Side-chain swaps in an antibody Fv against a TfoX domain protein

The target is a TfoX N-terminal domain-containing protein from Burkholderiaceae.

Target sequence: MATRRPDPFIEHLLELMGPLAARIGPVTAKRMFGGHGLFYDGLMFALVSGGTCYLKADDATRGKFEAEGSEPFRYQSAKREVTMRHYLSLPPAALESPAAMTPWAKLAVEAALRLGNAG

Starting Fv, with each chain numbered sequentially: VH: QVQLVQSGAEVKKPGASVKVSCKASGYNIHINGINWMRQAPGQGLEWMGWIQDFLKKATYADKFQGRVTFTLDTSISTAYMELSRLRSDDTAVYYCARIIYNDPSDPRKIDIWGQGTLVTVSS VL: DVVMTQSPLSLPVTLGQPASISCRSSQSLVKSNGNSNLHWYLQKPGQSPQLLIYLASNRESGVPDRFSGSGSGTDFTLKISRVEAEDVGVYYCMQDLQRPYTFGQGTKLEIK

Every structure and effect here comes from a model's assessment of the interface, computed rather than measured.

The first mutant, heavy L55S in CDR-H2, is predicted to bind far worse than the starting design, which remains the parent. Heavy Leu55 lies against a target helix at Glu110, Leu113 and Arg114. With serine, the model cannot place the antibody reliably. A small polar group is probably a poor cover for the target's leucine and the carbon stems of its charged neighbors.

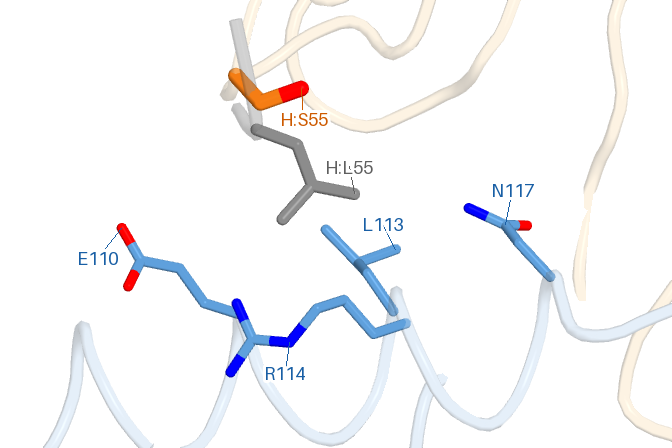
Heavy L55S laid onto the parent's pose, with the old side chain gray, the new one orange, and target Glu110, Leu113, Arg114 and Asn117 blue. Dashes in these pictures mark polar contacts in a single prediction; the text follows the consensus of the predictions, so the two can differ.

Heavy H30V, in CDR-H1, is predicted to bind better. The histidine only grazes target Arg23 and Ile24, whereas valine settles against Ile24. Heavy Ile31 also gains contact with target Leu113, although heavy Leu55 loses target Arg114. A compact, branched hydrocarbon seems to suit this nonpolar spot. This mutant becomes the parent.

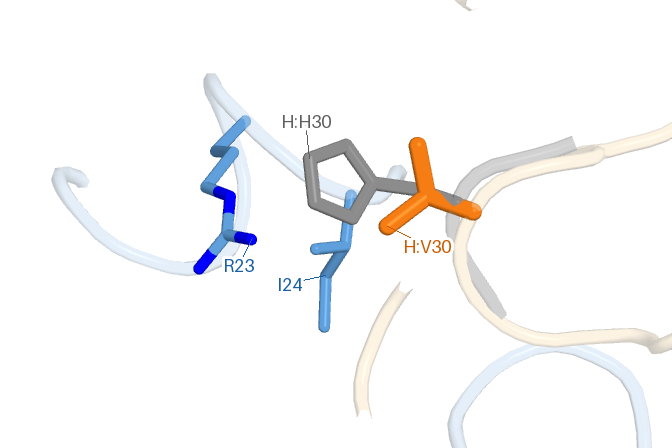
Heavy H30V beside target Arg23 and Ile24.

With heavy F54L in CDR-H2, the model finds binding much less likely, and the swap is dropped. Heavy Phe54 bridges two helical stretches of the target, touching Leu20, Arg23 and Ile24 on one and Lys106, Val109, Glu110 and Leu113 on the other. Leucine retains only Val109, Glu110 and Leu113, and the return of heavy Leu55 to target Arg114 does not compensate. Both side chains are hydrophobic, so the ring's breadth and reach are probably what matter.

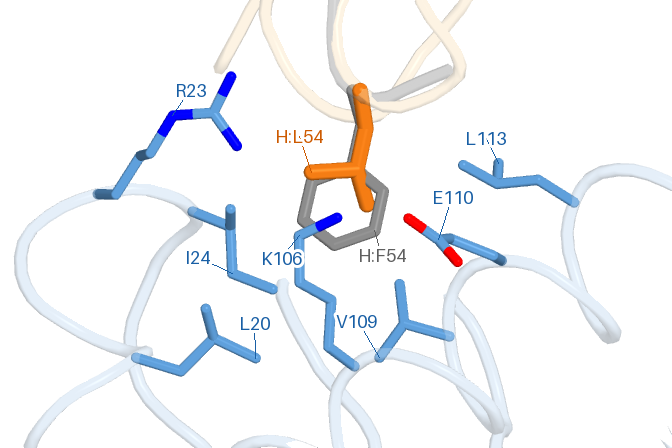
Heavy F54L among target Leu20, Arg23, Ile24, Lys106, Val109, Glu110 and Leu113.

The CDR-H3 swap heavy R108A is predicted to be very harmful. In the parent, heavy Arg108 rests on target Asn117 and hydrogen-bonds to the backbone of target Asn117 and Ala118. Arginine is well suited to donating such bonds to the carbonyls exposed where a helix ends. Alanine has no side-chain donor and merely brushes target Gly116 and Asn117. New contacts from heavy Leu55 to target Arg114 and light Arg99 to target Gly119 do not cover the loss, so the parent stands.

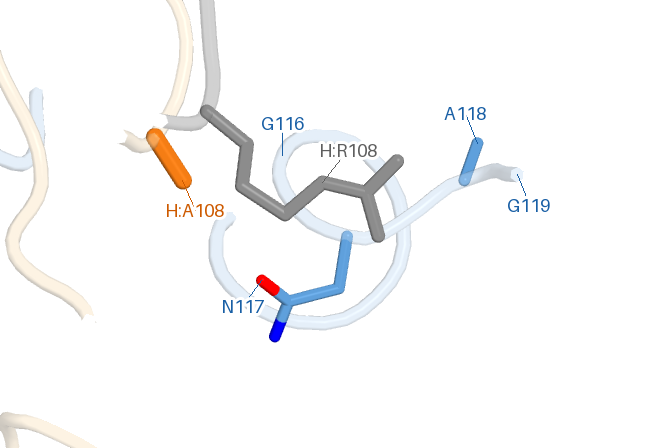
Heavy R108A with target Gly116, Asn117, Ala118 and Gly119.

Heavy R108W puts a large ring at the same position and is predicted to bind far worse. No dependable pose emerges, so its contacts cannot be read. Bulk apparently cannot replace arginine's flexible reach and its bonds to the target backbone, and arginine stays.

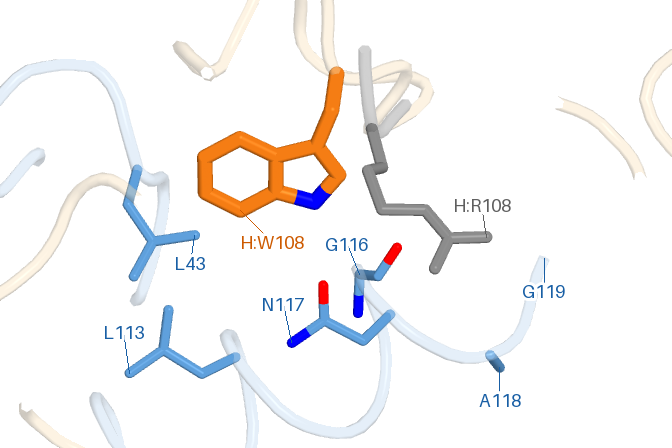
Heavy R108W with target Leu43, Leu113 and Gly116 through Gly119.

Back in CDR-H1, heavy V30Q is less likely to bind, by the model. Like the original histidine, glutamine only skims target Arg23 and Ile24, and heavy Ile31 loses target Leu113. Heavy Leu55 and Pro104 pick up target Arg114 and Met32, respectively, but the comparison still suggests that a small nonpolar residue fits here better than a longer polar one. The parent keeps valine.

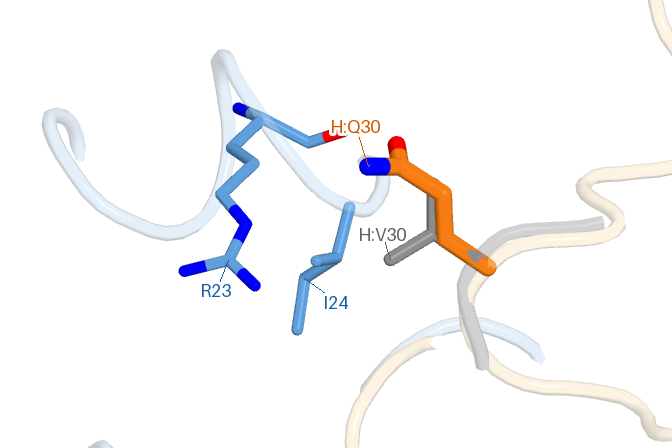
Heavy V30Q beside target Arg23 and Ile24.

Heavy R108F is predicted to be strongly harmful and is set aside. As with tryptophan, the model finds no trustworthy arrangement of the complex. A phenyl ring cannot donate the hydrogen bonds that arginine makes to target Asn117 and Ala118, which may explain the result.

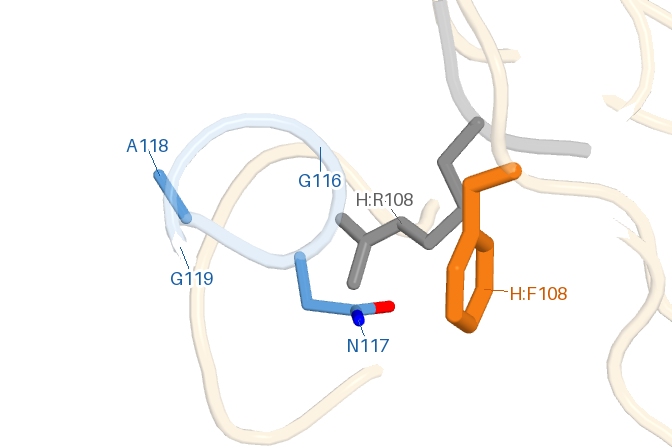
Heavy R108F near target Gly116 through Gly119.

A charge reversal in CDR-H3, heavy D103K, is predicted to bind much worse. The parent's aspartate makes only glancing contact with target Phe39 and Gly42, and the mutant's pose is uncertain, so the contacts do not explain so large an effect. Lysine's length or positive charge could be responsible. The parent is unchanged.

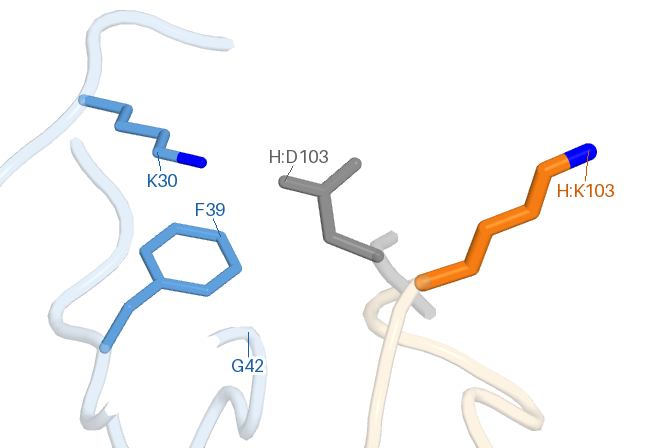
Heavy D103K with target Lys30, Phe39 and Gly42.

Heavy I100R, also in CDR-H3, is predicted to be helpful. Isoleucine hardly reaches target Asp41, while arginine lies against it and forms a salt bridge. Giving this acidic loop residue a positive partner plausibly outweighs the contact lost between heavy Val30 and target Ile24. The parent now carries heavy H30V/I100R.

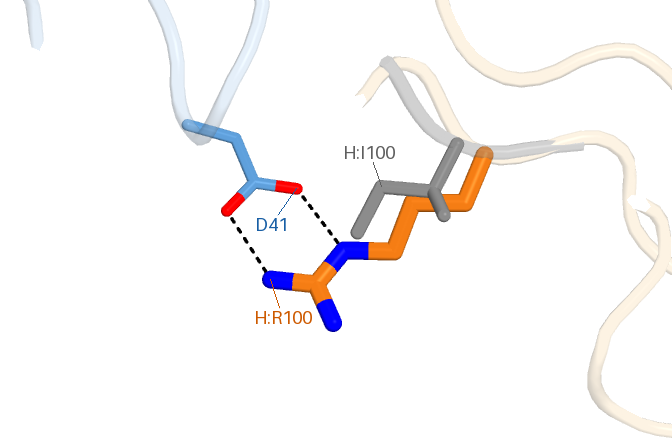
Heavy I100R beside target Asp41.

Further along that loop, heavy P107N makes binding more likely, by the model. Proline only grazes target Gly116, and asparagine has no consistent target contact. The gains appear at heavy Asp103, which now forms a backbone-to-backbone hydrogen bond with target Gly42, leans on target Leu43 and hydrogen-bonds to the backbone of target Met44. Proline restricts backbone shape, so replacing it may let CDR-H3 settle against this stretch. The swap joins the parent.

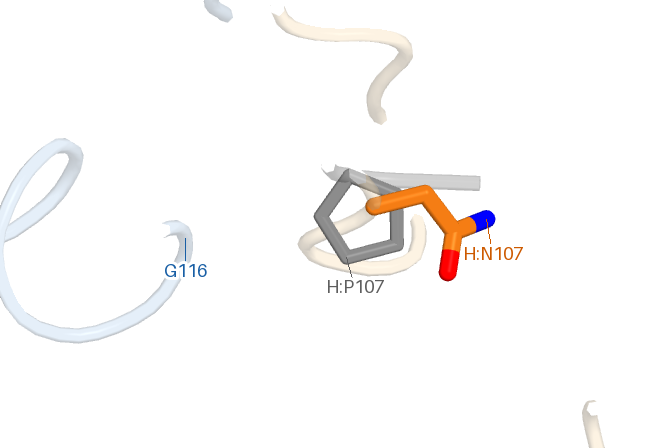
Heavy P107N near target Gly116.

On this parent, heavy R108G is predicted to bind far worse and is not kept. Arginine here bonds to the backbone of target Gly116, Asn117 and Ala118, whereas glycine bonds only to Gly116, through its own backbone. Heavy Gln52 loses its hydrogen bond to target Asn117, heavy Tyr101 no longer rests on that residue, and heavy Asp103 leaves target Leu43. Light Lys31 does gain a bond to the backbone of target Leu115. The wider losses suggest that arginine both holds the helix end and keeps its neighbors seated.

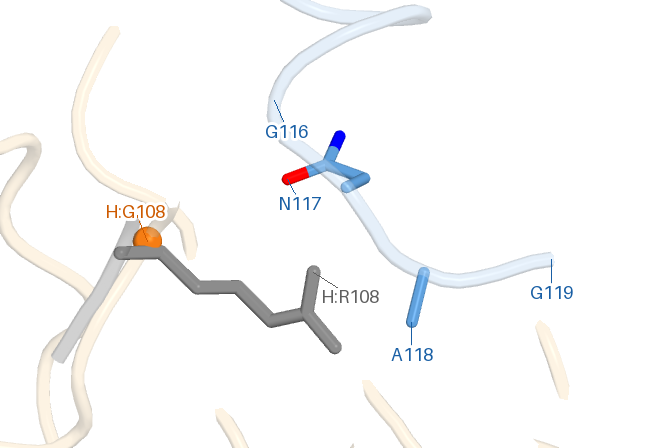
Heavy R108G with target Gly116, Asn117, Ala118 and Gly119.

Heavy F54D, in CDR-H2, is far less likely to bind in the model's estimate. The parent's ring touches target Arg23, Ile24, Lys106, Val109, Glu110 and Leu113, while the mutant cannot be placed with confidence. Aspartate lacks the ring's reach, as leucine does, and would probably also bury a negative charge near target Glu110. Phenylalanine stays.

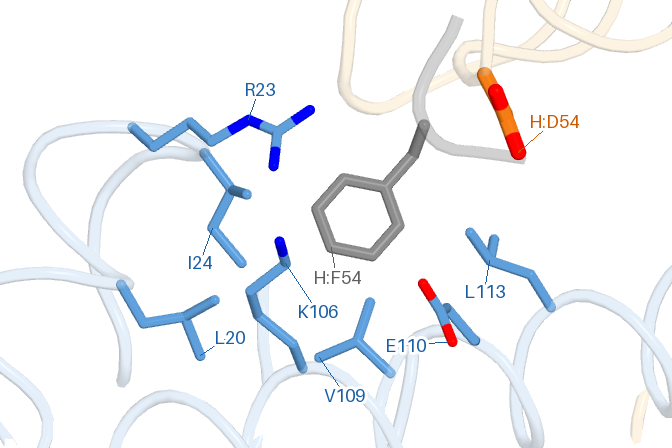
Heavy D54 from the F54D swap laid onto the parent's pose, with target Leu20, Arg23, Ile24, Lys106, Val109, Glu110 and Leu113.

Heavy D103S is predicted to be harmless, faring about the same as the parent. Serine preserves the backbone pairing with target Gly42, the contacts with target Leu43 and Met44, and the bond to the Met44 backbone, and it adds a bond to the Gly42 backbone. Negative charge therefore seems dispensable. Alongside the lysine result on an earlier parent, this points to a short polar side chain. With no clear gain, the parent retains aspartate.

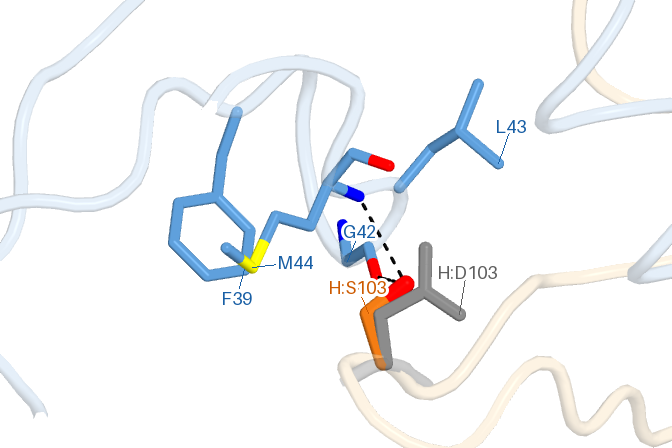
Heavy D103S with target Phe39, Gly42, Leu43 and Met44.

The CDR-H2 mutant heavy Q52Y is predicted to bind worse and is left behind. Like glutamine, tyrosine touches target Leu113 and hydrogen-bonds to target Asn117, and it also lies against Asn117. However, heavy Tyr101 loses its contacts with target Gly116 and Asn117, hydrogen bond included. The new ring may crowd it away, a cost that fresh contacts from heavy Phe54 to target Leu20 and heavy Tyr101 to target Gly42 do not repay.

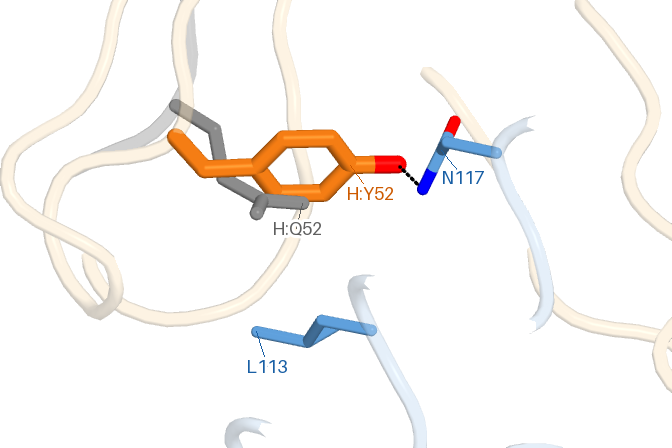
Heavy Q52Y beside target Leu113 and Asn117.

The best design overall carries heavy H30V/I100R/P107N with the light chain unchanged. It is predicted to bind far better than the start, and its interface is modelled with confidence.

Final Fv: VH: QVQLVQSGAEVKKPGASVKVSCKASGYNIVINGINWMRQAPGQGLEWMGWIQDFLKKATYADKFQGRVTFTLDTSISTAYMELSRLRSDDTAVYYCARIRYNDPSDNRKIDIWGQGTLVTVSS VL: DVVMTQSPLSLPVTLGQPASISCRSSQSLVKSNGNSNLHWYLQKPGQSPQLLIYLASNRESGVPDRFSGSGSGTDFTLKISRVEAEDVGVYYCMQDLQRPYTFGQGTKLEIK

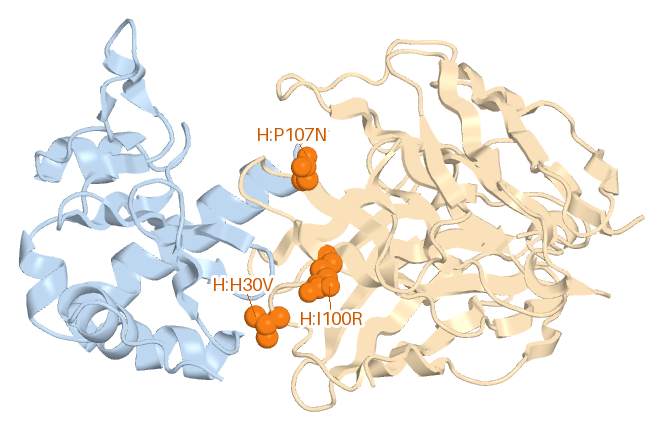
The final complex, with the target pale blue, the Fv pale orange and the heavy H30V/I100R/P107N side chains as orange spheres.

The predictions favor a binder that covers the target's helical face around Ile24, Val109 and Leu113 with nonpolar side chains: an aromatic ring at heavy 54, leucine at heavy 55 and a compact valine at heavy 30 beside heavy Ile31. At the helix end, target Gly116 through Ala118, they favor the hydrogen bonds of heavy Arg108, with heavy Trp50, Gln52 and Tyr101 gathered around target Asn117 and light Arg99 reaching target Gly119. Along target Asp41 through Met44, they favor arginine at heavy 100 for the salt bridge and a short hydrogen-bonding residue at heavy 103, apparently helped by asparagine in place of proline at heavy 107.

The swaps to avoid, by the model, are smaller or polar residues at heavy 54 and 55, longer polar ones at heavy 30, lysine at heavy 103, tyrosine at heavy 52, and either small or aromatic replacements for heavy Arg108.